# Side-chain replacements in a helical minibinder against CheC

A phenylalanine on a loop, just after a pair of glycines, was the only aromatic residue in the site studied here on the chemotaxis protein CheC from Bacillales. Beside it lay a methionine-rich patch, then a largely polar helix face and a proline-bearing loop. The binder was a 65-residue protein that met this surface with two helices.

Target sequence: MKAEYINPFLEAAKSVIEQVIQIKPSAGQLGLKDVKFVENYIWIQIGLNGQMNAVIVFGLSESVAMKMISAMMGGFSISEIDEMGRSAISELGNMISGNASTMLSNQGVHVDITPPKVIQSAAAAGFKAQQALTVPLLMEGIGELDIQVLVAS

Starting binder sequence: LSKFFIWLSKESLNWIGLLKKKLIELIEKGSPKKEINQVANVYILFTMLFIKMATYYFIEEAKKQ

Structure prediction before any mutation:
Amino acid sequence: MKAEYINPFLEAAKSVIEQVIQIKPSAGQLGLKDVKFVENYIWIQIGLNGQMNAVIVFGLSESVAMKMISAMMGGFSISEIDEMGRSAISELGNMISGNASTMLSNQGVHVDITPPKVIQSAAAAGFKAQQALTVPLLMEGIGELDIQVLVAS
Amino acid sequence: LSKFFIWLSKESLNWIGLLKKKLIELIEKGSPKKEINQVANVYILFTMLFIKMATYYFIEEAKKQ
């Protein structure tokens, strides 16, 4: 049931990454996995309220994030994620949310989507150890971005 | 226009603005043309992507008429 919530965000992420990063990503196998609580990791959190009620989380390592930020800046290498880098990641989440919203609207699904929240600390996120329906999105030469729907209790 | 689109526009225009600032910075420094073109290309790309999204929302709003 919750797997249908992931599809618009999976397709939106694939589309945005192809347009912005110039790589056609491939989706891995859907699975139930724990939400990672590791250092040097970034989460982009999106809430859905309405005909769907869910929390969508994109997870990626700082290493993967830096490569994606570099692509969004036209190929400049970065050595750390500064304020501009955080803005790039926020825009990435923004574009994915916007594309997912148009897909849901075209299907007649009415939801309120919250602004994406970029989180670099598990403590700051308020995440608890929990499972999520997860699809890894594989980007050749860059790494993985995990697309997760948090399992509500 | 929806509250969600207003928020999306604000975030996208902020990122486009940062790219524009970076582009101007490179030009003023006399950076190599290749570097200037790289940033210019992504500035144009994100501007076009924003316009595409904005056009979709305006068309959807017109359908409600």

All structures and changes in binding were computed, by predicting each complex and assessing its interface, and none was measured.

In the starting model, the binder's first helix ran along the site. Its F4 and W7 lay near target I113 and P115, respectively, while L8, E11 and S12 gathered around target N94, and W15 sat among target M72, M73 and M84. Binder K22 and L26, together with E35 and V39 of the second helix, surrounded the target's phenylalanine, F76. Each mutant was compared with the baseline, meaning the best design up to that point.

## 1. W7->R/L19->F

The W7->R/L19->F mutant ranked far worse than the starting design and was dropped. Binder W7 had rested on target P115, and L19 had only grazed target M72, M73 and M84. The mutant could not be placed reliably, so its contacts were unknown. Arginine may have been a poor substitute for an aromatic ring against proline, or phenylalanine may have crowded the methionines, but the two effects could not be separated.

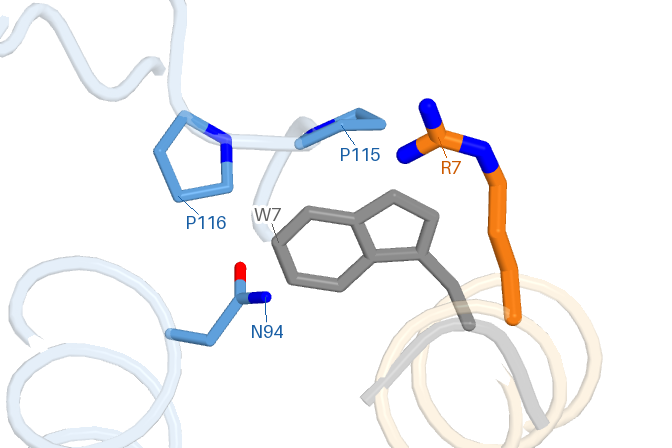
W7->R near target N94, P115 and P116, with the old side chain in gray, the new one in orange and target residues in blue. Only one of the repeated predictions is pictured each time, with dashes for its possible hydrogen bonds; some don't hold up in repeat predictions, and the text doesn't count them.

## 2. L26->M

Predicted binding was sharply reduced by L26->M, and the baseline stood. Binder L26, toward the end of the first helix, had leaned against target F76. No trustworthy arrangement emerged with methionine. Both side chains are hydrophobic, so the branched, less flexible shape of leucine may have mattered, although the contacts did not explain so large a loss.

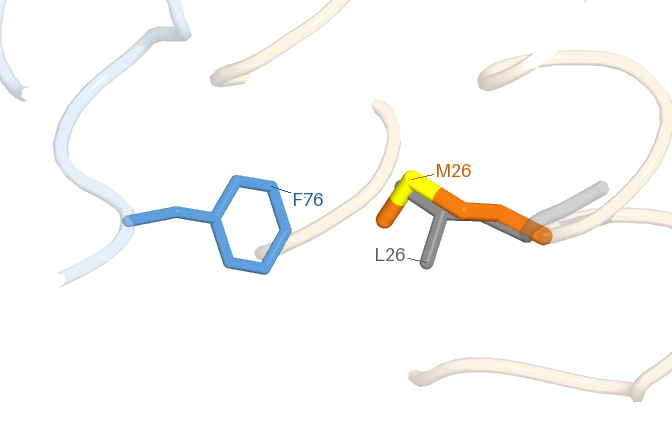
L26->M beside target F76, with the mutant laid onto the earlier design's pose.

## 3. E11->I/V42->A

The E11->I/V42->A mutant came out far ahead in the prediction and became the baseline. On the binder's first helix, E11 had touched only target N94, whereas I11 also reached S90 and P116. On the second helix, V42 had met target M72, M73 and G74, and the smaller A42 kept only M73. Elsewhere, binder L19 settled against target M73, binder K22 reached target M84, and binder Q38 formed a hydrogen bond to the backbone of target G75.

Isoleucine plausibly offered the proline a better nonpolar partner than glutamate did, and alanine may have let the binder sit closer to the glycine loop. Neither replacement was tested alone, so the credit belonged to the pair.

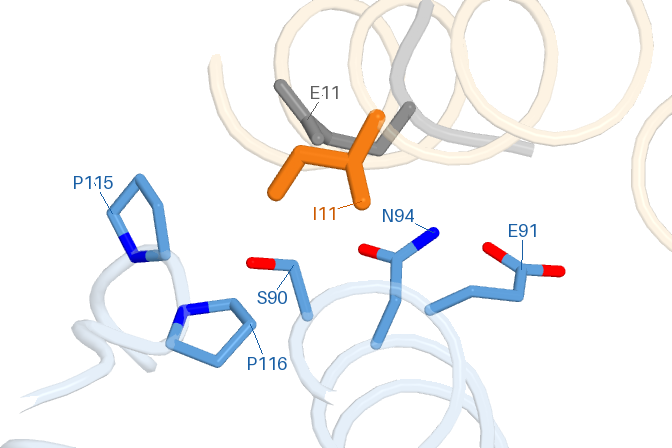
E11->I with target S90, E91, N94, P115 and P116.

## 4. W15->V

W15->V underperformed the new baseline in silico by a wide margin and was not kept. From the middle of the first helix, binder W15 had spanned target M72, M73, M84, S87, A88 and E91. Valine reached only S87 and E91, and was probably too short to fill the space among the methionines. Gains elsewhere, including a hydrogen bond from binder S12 to target N94, did not compensate.

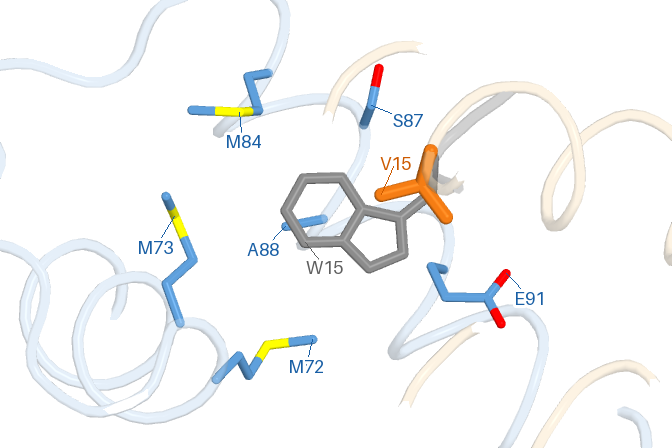
W15->V among target M72, M73, M84, S87, A88 and E91.

## 5. N14->Q/L49->P

With N14->Q/L49->P, the design ranked worse, and both replacements were discarded. Binder N14 had formed a hydrogen bond with target S87, which the longer glutamine scarcely reached. Binder L49 had lain against target Q19, and proline kept only a trace of that contact. Proline also lacks the backbone amide hydrogen that a helix relies on and may have distorted the second helix. Either replacement could have caused the decline.

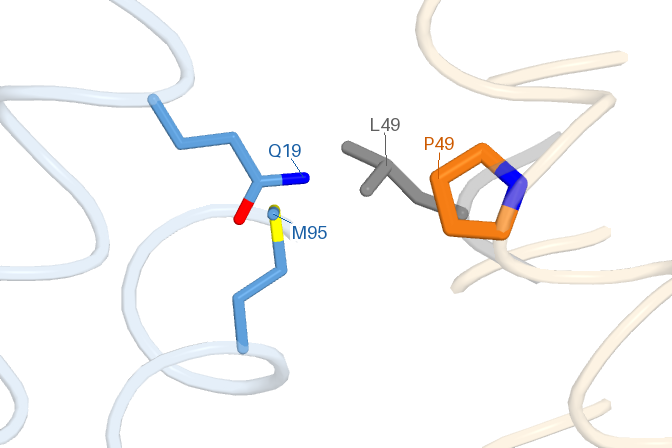
L49->P near target Q19 and M95.

## 6. L45->K

L45->K left predicted binding essentially unchanged, so leucine stayed. On the binder's second helix, L45 had only brushed target Q19. Lysine lay against target V20 and formed hydrogen bonds to the backbones of Q19 and V20. Such bonds at the edge of an interface compete with water, which may be why they brought no advantage.

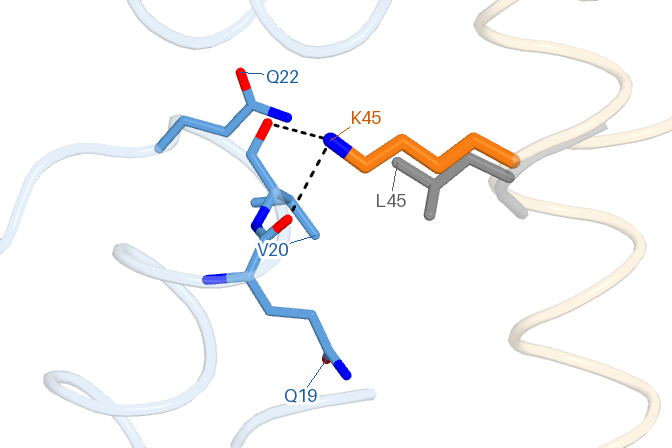
L45->K with target Q19, V20 and Q22.

## 7. E35->F

The E35->F mutant fell far behind in the prediction and was set aside. Binder E35, early in the second helix, had flanked target F76. A second aromatic ring could in principle have stacked there, but the model found no dependable placement for the binder. The ring may have crowded the space around F76, or the loss of charge may have disturbed this lysine-rich end of the binder.

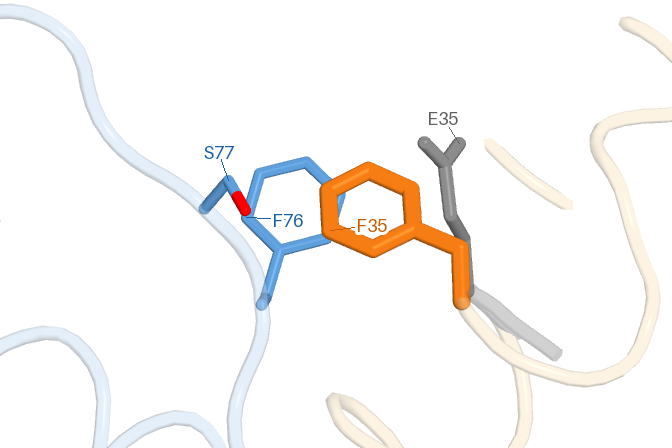
E35->F near target F76 and S77, with the mutant superimposed on the earlier design's pose.

## 8. L8->R

Predicted binding improved with L8->R, which was carried forward. Binder L8, on the first helix, had touched target N94 and bonded to it through its own backbone. Arginine kept both interactions, added a side-chain hydrogen bond to N94 and lay across target G98. Binder S12 also gained a backbone hydrogen bond to target E91. A side chain bearing a polar group probably suited this polar face better than leucine, although the gain could not be assigned to any one bond.

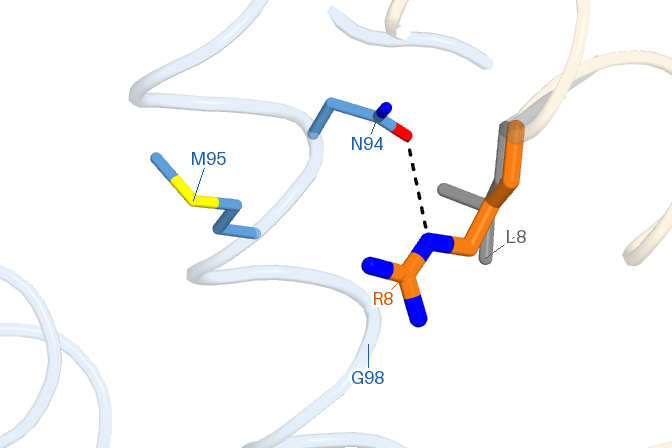
L8->R with target N94, M95 and G98.

## 9. W15->S

W15->S ranked worse than the arginine-bearing baseline, and tryptophan was retained. Serine formed hydrogen bonds with target S87 but gave up the broad contact of binder W15 with the methionine patch. Binder K22 also lost target M73 and binder F46 lost target V20, while binder L18 and L45 picked up contacts. As with valine, a small side chain apparently left the methionines uncovered, and polar bonds did not make up the difference.

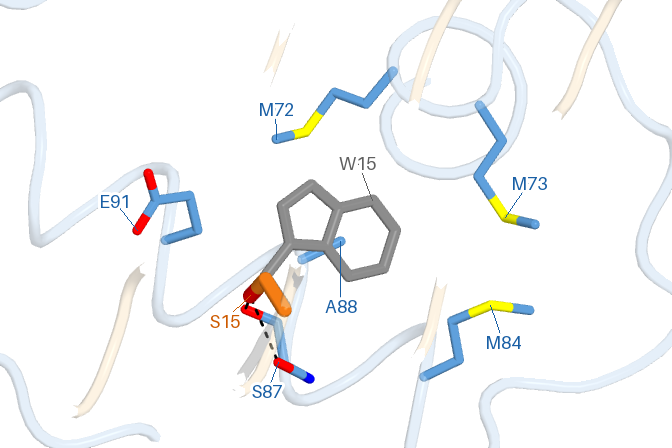
W15->S with target S87, A88, E91 and methionines M72, M73 and M84.

## 10. L18->K

The L18->K mutant came out level with the baseline in the prediction and was not adopted. Binder L18, on the first helix, had rested on target M84. Lysine preserved that contact and extended to target S87. Its hydrocarbon stem probably stood in for leucine, leaving the charged tip free to face solvent.

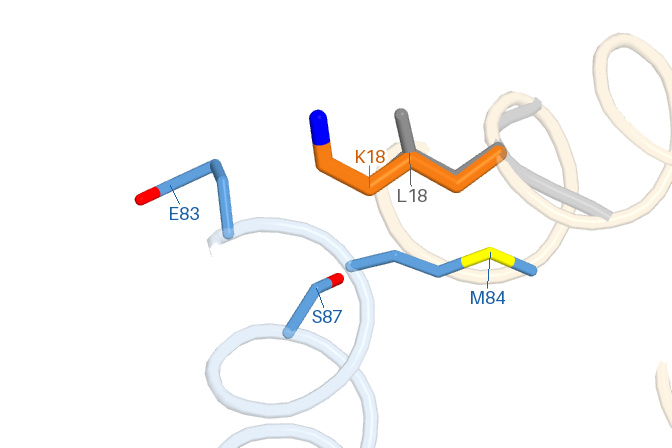
L18->K beside target E83, M84 and S87.

## 11. F4->L/Q38->F

Together, F4->L/Q38->F made no appreciable difference to the ranking, and neither was kept. Binder F4 had contacted target S101, which leucine hardly reached. At binder position 38, phenylalanine lay along target G74, G75 and F76 as glutamine had, but without the hydrogen bond to the G75 backbone. The side-chain bond from binder R8 to target N94 and the backbone bond from binder S12 to target E91 also disappeared. These bonds seemed dispensable, unless opposing effects had cancelled.

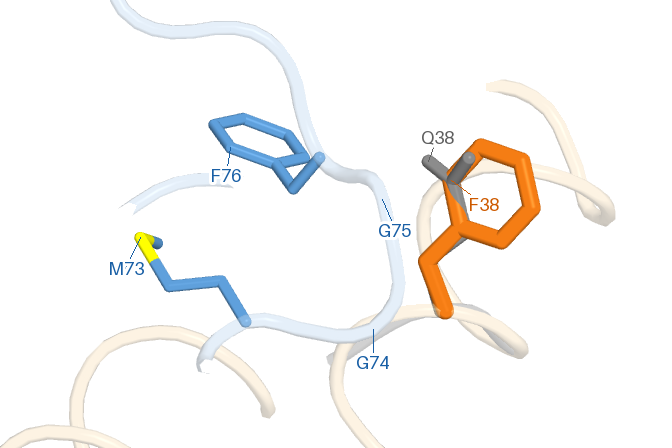
Q38->F along target M73, G74, G75 and F76.

## 12. F4->E

F4->E performed about as well as the baseline in silico and was not carried forward. Near the binder's N-terminus, glutamate exchanged the ring's contact with target S101 for a hydrogen bond. Binder R8 shifted from target G98 to S97, where it formed hydrogen bonds. Position 4 thus appeared to accept very different chemistry.

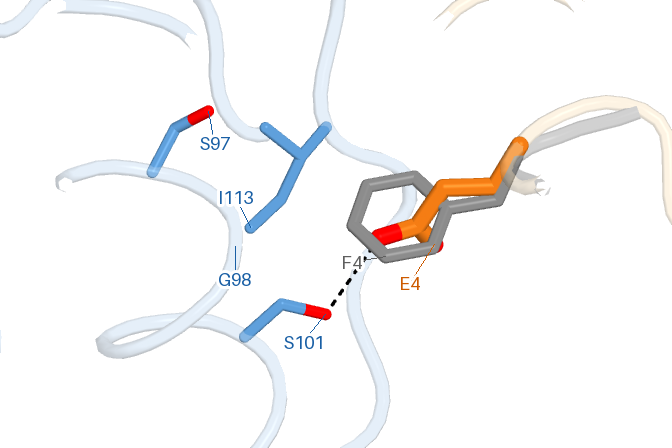
F4->E with target S97, G98, S101 and I113.

## 13. W15->F

Predicted binding held steady with W15->F, and the baseline kept its tryptophan. Phenylalanine retained the contacts with target M72, M84, S87, A88 and E91, lost M73, and added a backbone hydrogen bond to S87. Set against valine and serine, this result suggested that the patch called for a large, flat hydrophobic group, which either aromatic side chain could supply.

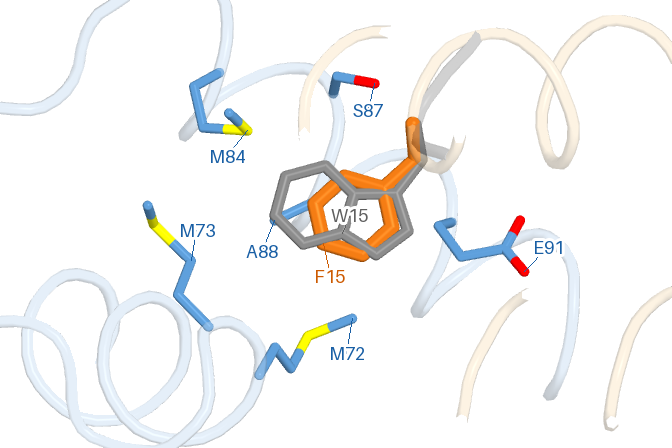
W15->F surrounded by target M72, M73, M84, S87, A88 and E91.

## 14. R8->Y

The R8->Y mutant ranked alongside the baseline, so arginine remained. Tyrosine kept the backbone hydrogen bond to target N94 and the contacts with N94 and G98, but not the side-chain bond. Among other shifts, binder M53 reached target G98 and T102, and binder K22 left target F76. Neither the positive charge nor the side-chain bond of arginine appeared to be required.

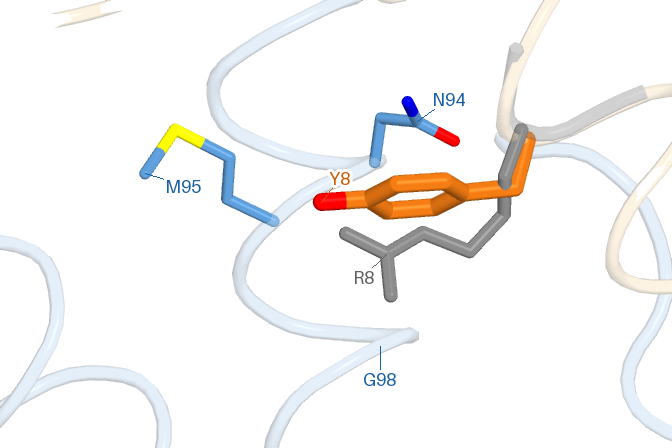
R8->Y facing target N94, M95 and G98.

## 15. F46->H

F46->H came out neither ahead nor behind in the prediction and was not retained. From the second helix, binder F46 had contacted target V20, M72, E91 and M95. Histidine stayed against V20 and formed a hydrogen bond to the M72 backbone. That bond may have offset the reduced nonpolar contact of the smaller ring.

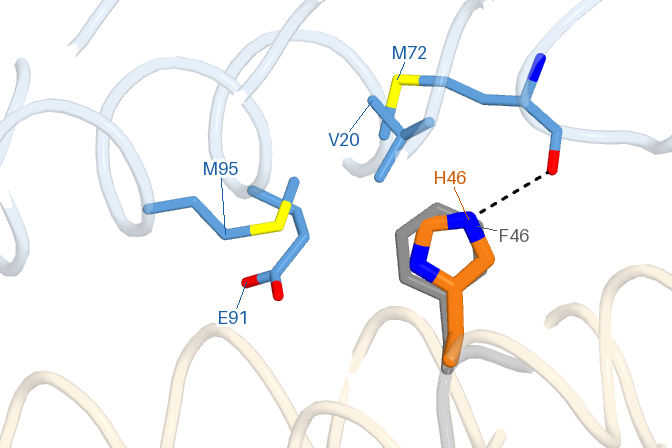
F46->H among target V20, M72, E91 and M95.

## 16. L19->M

After L19->M, predicted binding was about the same, and the baseline was left as it was. Binder L19 had touched target M73 and M84, whereas methionine touched only M84. The same exchange had been costly at binder position 26, which suggested that the flexible methionine patch was more forgiving of shape than the surroundings of target F76.

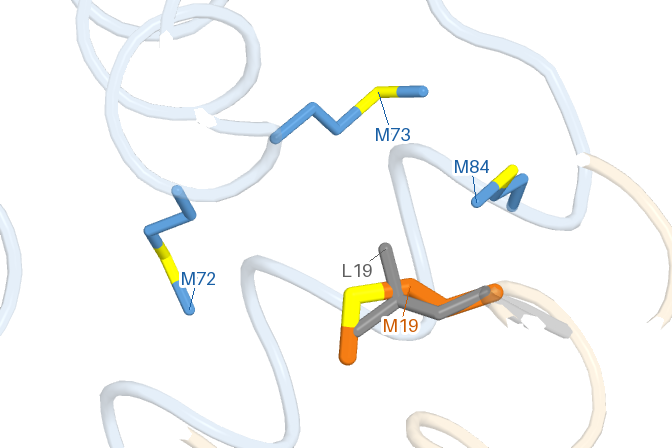
L19->M next to target M72, M73 and M84.

## 17. R8->N

R8->N roughly matched the baseline in silico and did not displace it. Asparagine lost the contact with target G98 but formed hydrogen bonds with both the side chain and the backbone of target N94, to which binder S12 also bonded. A short, neutral polar residue apparently served as well here as a long, charged one.

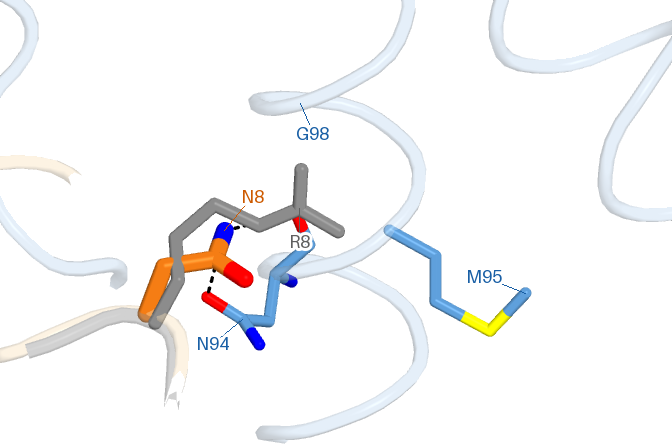
R8->N near target N94, M95 and G98.

## 18. R8->Y/L49->N

The ranking barely moved with R8->Y/L49->N, and the pair was not adopted. Binder Y8 again lay against target N94 and kept the backbone bond without the side-chain bond. At binder position 49, leucine's contact with target Q19 gave way to one between asparagine and target M95. Leucine therefore seemed unnecessary there, at least alongside Y8, which hinted that the earlier decline with N14->Q/L49->P arose from proline itself or from the change at position 14.

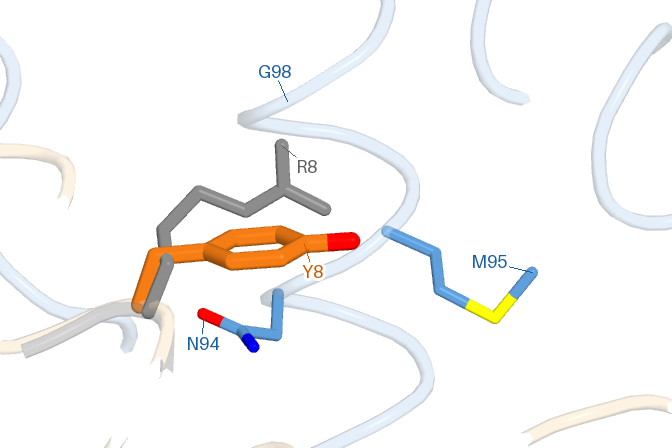
R8->Y in the double mutant, with target N94, M95 and G98.

## The best design and what the predictions favored

The best design carried L8->R/E11->I/V42->A. It ranked far better than the start, and its interface was predicted with confidence.

Final binder sequence: LSKFFIWRSKISLNWIGLLKKKLIELIEKGSPKKEINQVANAYILFTMLFIKMATYYFIEEAKKQ

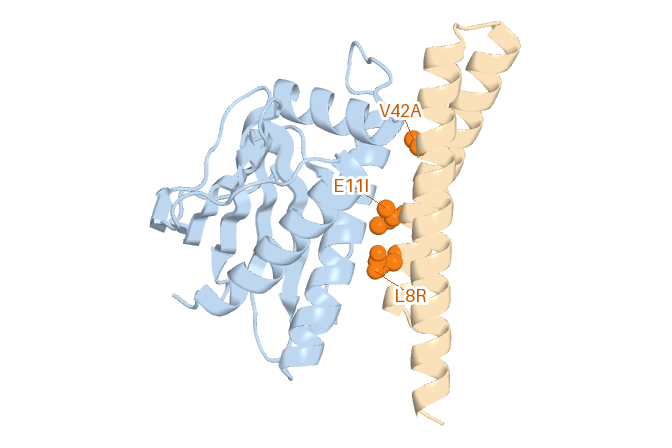
The whole final complex, with the target in pale blue, the binder in pale orange and the side chains that differ from the start as orange spheres.

The predictions favored a large aromatic residue, tryptophan or phenylalanine, at binder position 15, covering the target's methionine patch. Opposite target N94, they preferred a side chain with a polar group at position 8, where arginine outranked leucine and both tyrosine and asparagine matched arginine. They also favored, as a pair, a nonpolar I11 reaching target P116 and a small A42 against target M73. Around target F76, they supported keeping binder L26 and E35, since the one replacement tried at each left no reliable complex.

Binder positions 4, 18, 45 and 46 accepted polar or charged residues, and position 19 accepted methionine, but new hydrogen bonds at positions 4, 45 and 46 brought no predicted gain. The replacements to avoid, by these predictions, were small side chains at position 15, methionine at 26 and phenylalanine at 35, along with W7->R/L19->F and N14->Q/L49->P, which were assessed only as pairs.